# A nanobody against an eL8/eL30/eS12/Gadd45 domain protein

The starting design is a 126-residue nanobody that sits on its target, a ribosomal protein eL8/eL30/eS12/Gadd45 domain-containing protein, mainly through CDR2 and CDR3.

Target: MPGNILFALSLCRKAGALVMGFDSVKDSVGKGKAQLVLCAGDLSEGTRRRVGAFCEDWVEVADLPETQFALAQISKKTTGVFAVTDPELAKLCRKNLAAQAANQKEERPCQ

Starting design: QVQLQESGGGLVQAGGSLRLSCAASGGTFSRYVMAWFRQAPGKAREFAAGISLRGRSTDYEDSVKGRFTISRDNAKNTMYLQMNSLKPEDTAVYYCAAVRSLRSEQVRSEEEYSYWGKGTQVTVSS

All structures and binding changes here are computed, and none is confirmed by measurement. Numbering runs sequentially along each chain, without an antibody scheme.

The binder grips the target loop from Glu56 to Glu60. In CDR2, Ser52, Leu53, Arg54 and Arg56 hydrogen-bond to target Asp57. Binder side chains from all three CDRs surround target Trp58, while CDR1's Arg31 forms a salt bridge with target Glu60. In CDR3, Arg103 lies against target Gly30 to Gly32.

Each candidate adds binder substitutions to the incumbent, the best design so far, and is compared with it.

## V33I + L102I + S104D

Judge this candidate: does binding drop?

Result: Yes, it is predicted to drop. All three original residues touch target Trp58, and the candidate has no reliable pose. Crowding the ring or bringing aspartate near an acidic loop could be responsible.

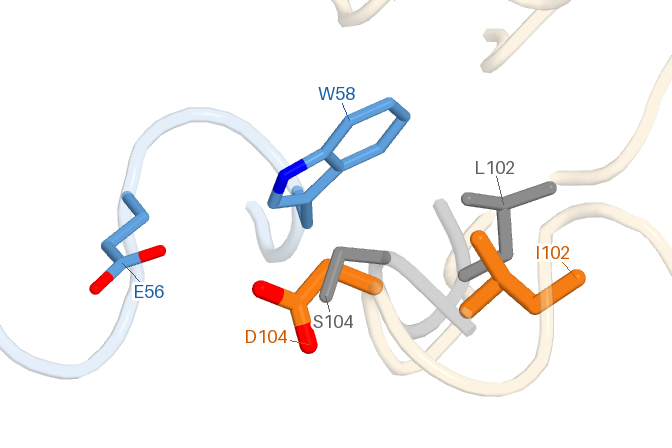
S104D and L102I beside target Glu56 and Trp58, with old side chains gray, new ones orange and target residues blue. Only one of the repeated predictions is pictured each time, with dashes for its possible hydrogen bonds; some don't hold up in repeat predictions, and the text doesn't count them.

## S57R + L102V + S104R

Does the binder become less sticky with these substitutions?

Result: No, it is predicted to become stickier, and this is the new incumbent. Binder Arg57 and Arg104 keep the serines' contact with target Trp58, and Arg104 adds a salt bridge to target Glu56. Val102 stops packing against Trp58 but retains their backbone hydrogen bond. The added charge pair plausibly helps, though no substitution is isolated.

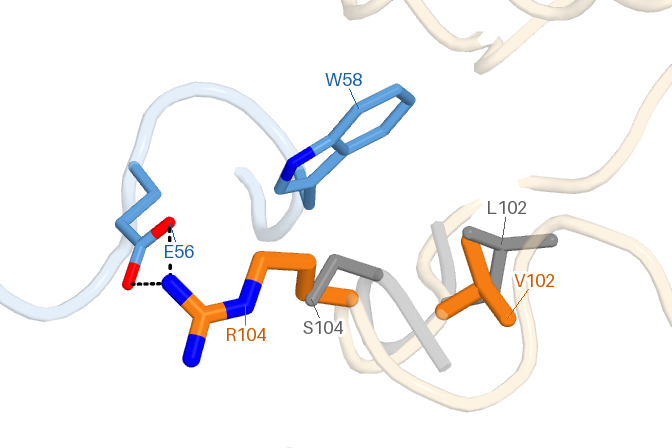
S104R and L102V with target Glu56 and Trp58.

## R56Y + R103E + R104I

How does this trio look for binding?

Result: Very poor; predicted binding deteriorates sharply. The arginines had contacted target Asp57, Gly32, Glu56 and Trp58, and no trustworthy pose remains. Trading three positive charges for one negative probably suits this acidic site badly.

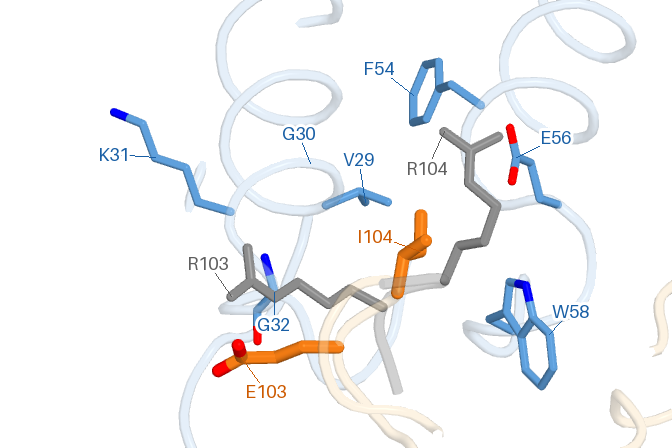
R104I and R103E near target Gly32, Glu56 and Trp58.

## S52R + L53M + S101R

Suppose these are introduced. What happens to binding?

Result: It would probably weaken greatly. Binder Ser52 and Leu53 had hydrogen-bonded to target Asp57, and Ser101 to the backbone of target Gln35. The candidate cannot be placed confidently. Even beside acidic residues, arginine may be too bulky to replace a snug serine.

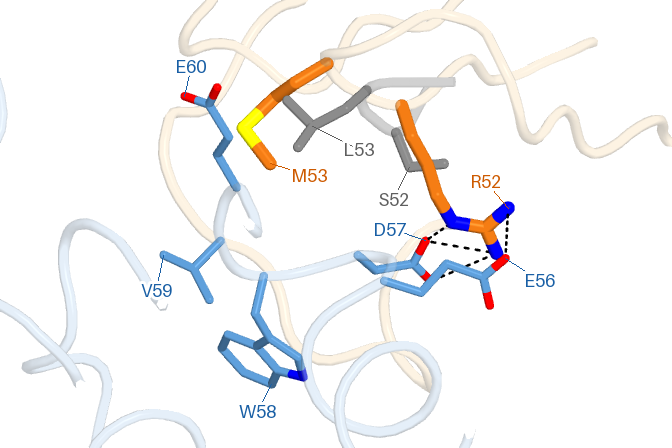
L53M and S52R along the target loop from Glu56 to Glu60.

## R56S

How does R56S affect the thermodynamic favourability of binding?

Result: It is essentially unaffected in the prediction, so the incumbent stays. Binder Arg56 had packed against target Asp57 and bonded to it through its own backbone. Serine supplies a hydrogen bond too, suggesting the long side chain is dispensable.

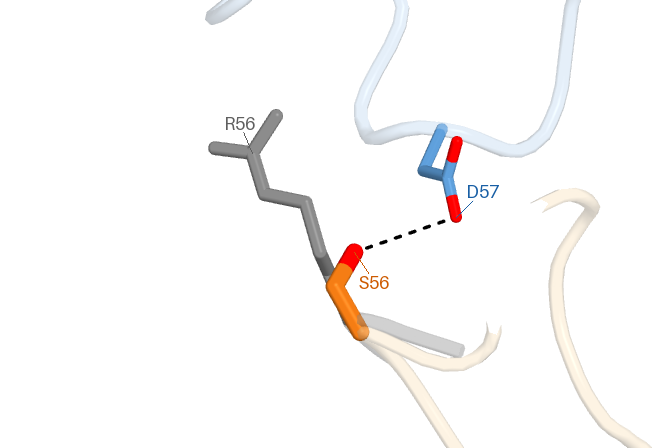
R56S beside target Asp57.

## L53I + R100K + S101D

Judge this combination: does binding fall?

Result: Yes, steeply, by prediction. Binder Leu53 had lain along target Asp57 to Glu60, with Arg100 near target Arg94 and Ser101 bonded to target Gln35. With no dependable pose, one can only suspect that aspartate cannot replace the serine's hydrogen-donating hydroxyl.

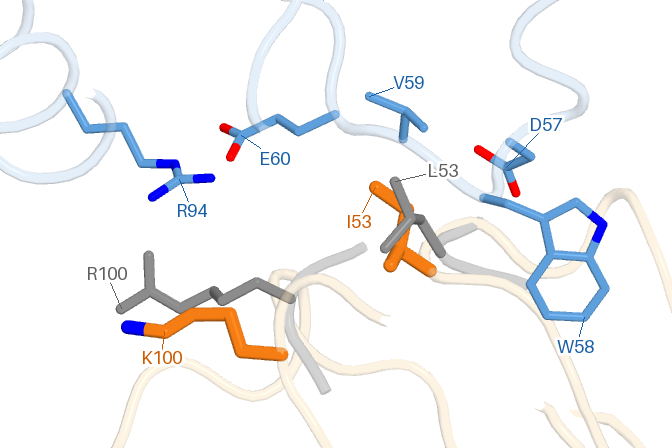
L53I and R100K with target Asp57 to Glu60 and Arg94.

## L53R + R56S + E105Q

Is the binder less sticky after these changes?

Result: No, it is modelled as stickier and becomes the incumbent. Binder Arg53 keeps the backbone bonds to target Asp57 and the contact with Glu60, Ser56 bonds to Asp57, and Gln105 grazes target Gly30. Binder Arg100 gains a salt bridge to Glu60, and Ser101 bonds to its backbone. Since R56S alone was neutral, the other two may help by making the binder more positive.

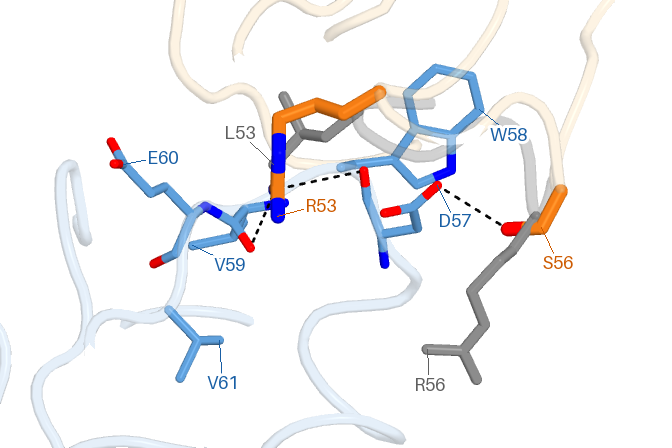
L53R and R56S beside target Asp57 to Val61.

## R54K + S101D + Q105I

How do these look for binding?

Result: Poor, with a large predicted loss and no credible pose. Binder Arg54 had a salt bridge to target Asp57, Ser101 bonded to the target backbone at Gln35 and Glu60, and Gln105 made little contact. Lysine preserves the charge, so aspartate beside Glu60 is the likelier culprit.

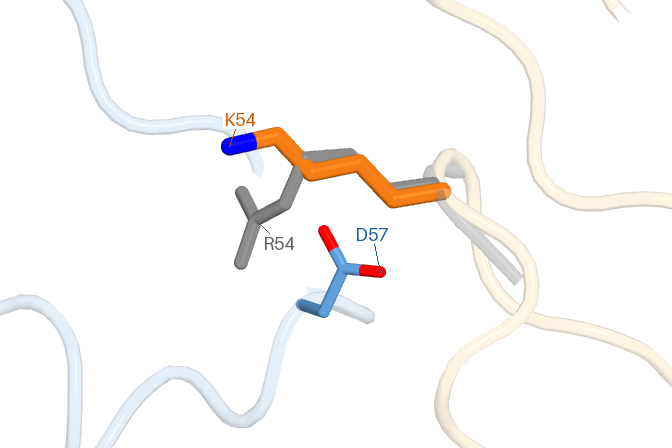
R54K near target Asp57, with the variant overlaid on the earlier design's pose.

## V33W + S52N + R103Q

Suppose the binder takes these three. What follows?

Result: Binding would likely weaken severely. Binder Val33 and Ser52 had nestled against target Trp58, while Arg103 bonded to the backbone of target Gly30. No pose is reliable, perhaps because larger residues crowd Trp58.

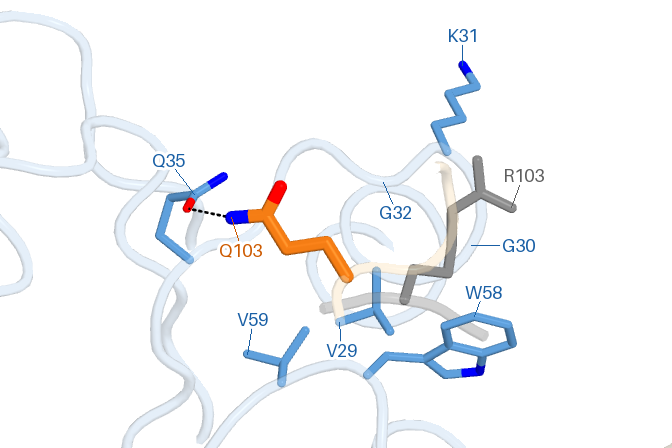
R103Q near target Val29 to Gly32.

## I51L + R57K + R100P

How is the favourability of binding affected here?

Result: The computed favourability goes far down. Binder position 51 still only brushes target Trp58, and Lys57 keeps Trp58 but loses target Glu56. Pro100 forfeits the salt bridge to target Glu60 and may also distort CDR3.

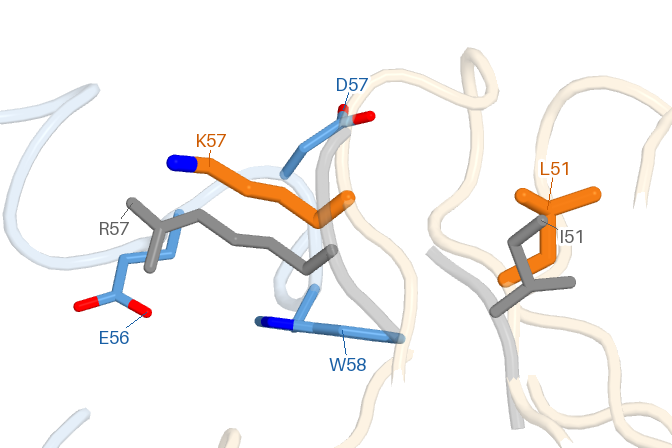
R57K and I51L with target Glu56, Asp57 and Trp58.

## R100E + V102L + R104S

Judge this set: does binding drop?

Result: Yes, a drop is predicted. Binder Leu102 packs against target Trp58 but lacks the backbone bond, while Glu100 and Ser104 give up the salt bridges to target Glu60 and Glu56. Those losses seem to outweigh removing the like-charge pairing with target Arg94.

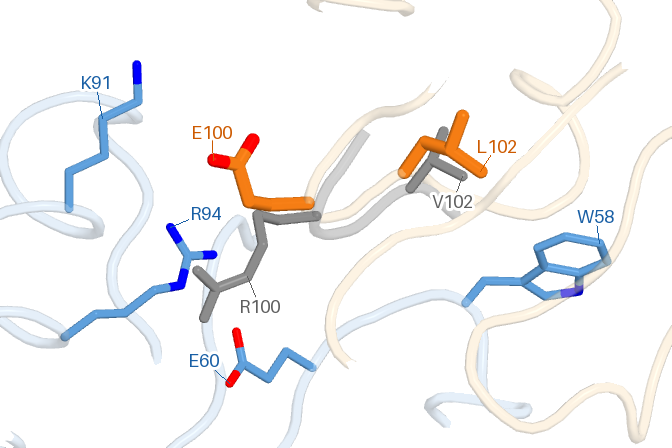
R100E and V102L with target Trp58, Glu60, Lys91 and Arg94.

## R104Q

Does R104Q leave the binder less sticky?

Result: Yes, less sticky in the model. Glutamine still rests on target Trp58 but cannot form a salt bridge with target Glu56. This lone substitution is the clearest evidence that positive charge matters here.

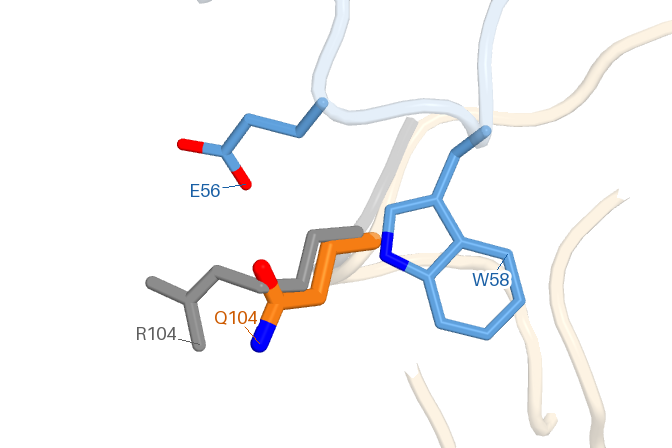
R104Q beside target Glu56 and Trp58.

## R100Q + S101D + R103H

How does this candidate look for binding?

Result: Poor; predicted binding deteriorates greatly. The original residues had bonded to target Glu60, Gln35 and Gly30, and no convincing pose survives. Removing a positive partner for Glu60 while adding an acid nearby may create repulsion.

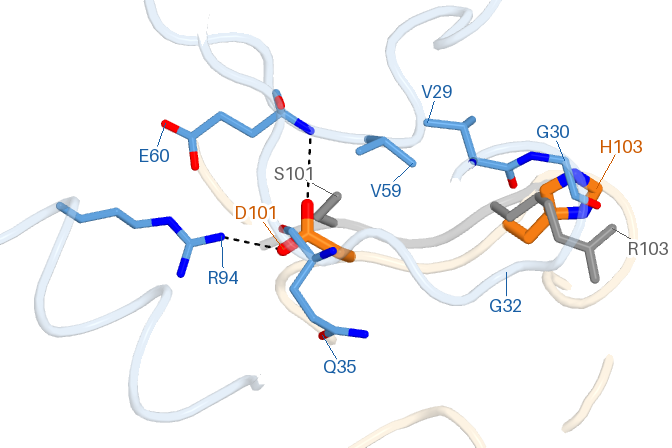
R103H and S101D near target Gly30, Gly32, Gln35 and Glu60.

## R103S

Suppose R103S is introduced. What happens?

Result: Binding would likely improve, making this the incumbent. Binder Arg103 had covered target Gly30 to Gly32 and bonded to Gly30's backbone. Serine touches only Gly32, and binder Gln105 takes over that bond. A small residue may let CDR3 settle better beside target Lys31.

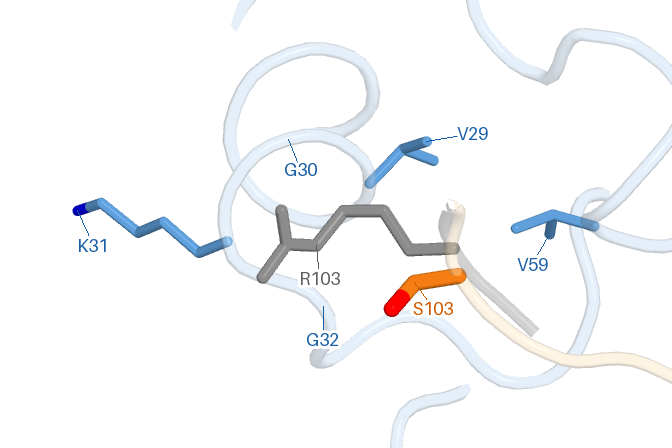
R103S with target Val29 to Gly32 and Val59.

## R54F + S103M + Q106N

How does the favourability of binding respond?

Result: It is predicted to go down sharply. Binder Phe54 keeps its backbone bond to target Asp57 but loses the salt bridge, a plausible cause. Met103 adds contact with target Val29, and position 106 still has no steady partner.

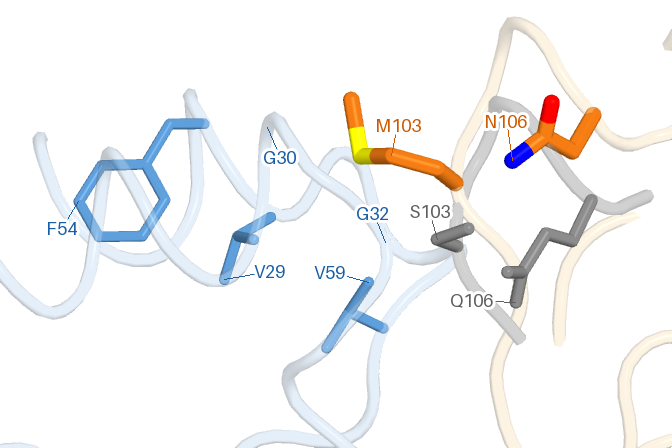
S103M and Q106N near target Val29, Gly30 and Gly32.

## I51K + S103R + S114D

Judge these together: does binding decline?

Result: Yes, predicted binding declines. Binder Lys51, like isoleucine, only skims target Trp58. Arg103 spreads across target Gly32 to Gln35, and Asp114 gains a salt bridge to target Lys91. Binder Arg104 leaves Trp58 and bonds to the backbone of target Phe54. New contacts evidently do not guarantee a gain.

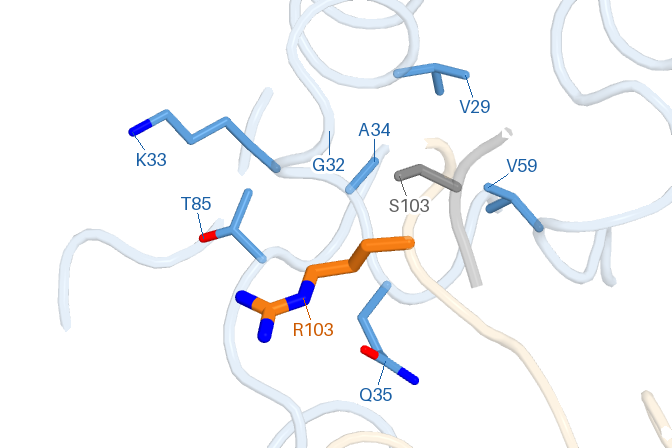
S103R near target Val29 and Gly32 to Gln35.

## I51K + V99A + S103R

Does this combination make the binder less sticky?

Result: No, it is predicted to be about equally sticky, and the incumbent stays. Binder Lys51 and Arg103 sit as in the previous candidate, Arg104 again leaves target Trp58, and position 99 has no steady contact before or after. Either S114D costs something or V99A compensates; the contacts do not say which.

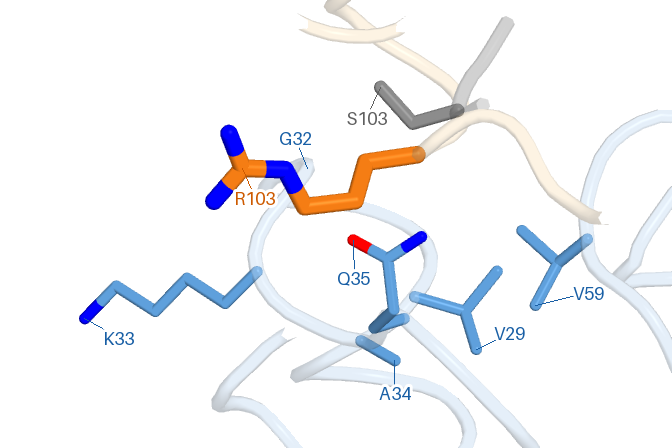
S103R with target Val29, Gly32 to Gln35 and Val59.

## What this target wants

The overall best carries L53R + R56S + S57R + L102V + R103S + S104R + E105Q. Its predicted binding is far better than the starting design's, with moderate confidence in the interface.

Final design: QVQLQESGGGLVQAGGSLRLSCAASGGTFSRYVMAWFRQAPGKAREFAAGISRRGSRTDYEDSVKGRFTISRDNAKNTMYLQMNSLKPEDTAVYYCAAVRSVSRQQVRSEEEYSYWGKGTQVTVSS

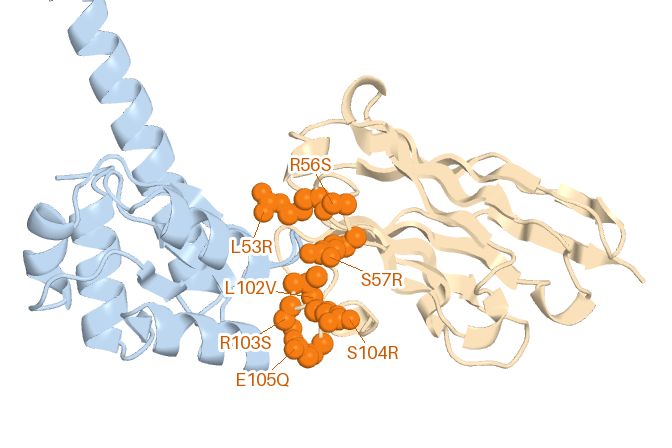
The final complex, with the target pale blue, the binder pale orange and side chains that differ from the start as orange spheres.

The predictions favor positive charge facing the target's acidic loop: binder Arg104 with Glu56, Arg54 with Asp57 and Arg100 with Glu60. Only Arg104 is tested alone. Target Asp57 also takes hydrogen bonds from binder Ser52, Ser56 and the Arg53 backbone.

Around target Trp58, they favor compact binder residues at Val33, Ser52 and Val107, flanked by Arg57 and Arg104, with Val102 bonding backbone to backbone. In CDR3, Ser101 and Gln105 provide polar groups for the target backbone, and serine does best at 103.

They argue against removing the salt-bridging arginines, placing acids at binder positions 100, 101, 103 or 104, and enlarging Val33, Ser52 or Ser101. Most of these warnings come from combined substitutions, so the blame for any one remains uncertain.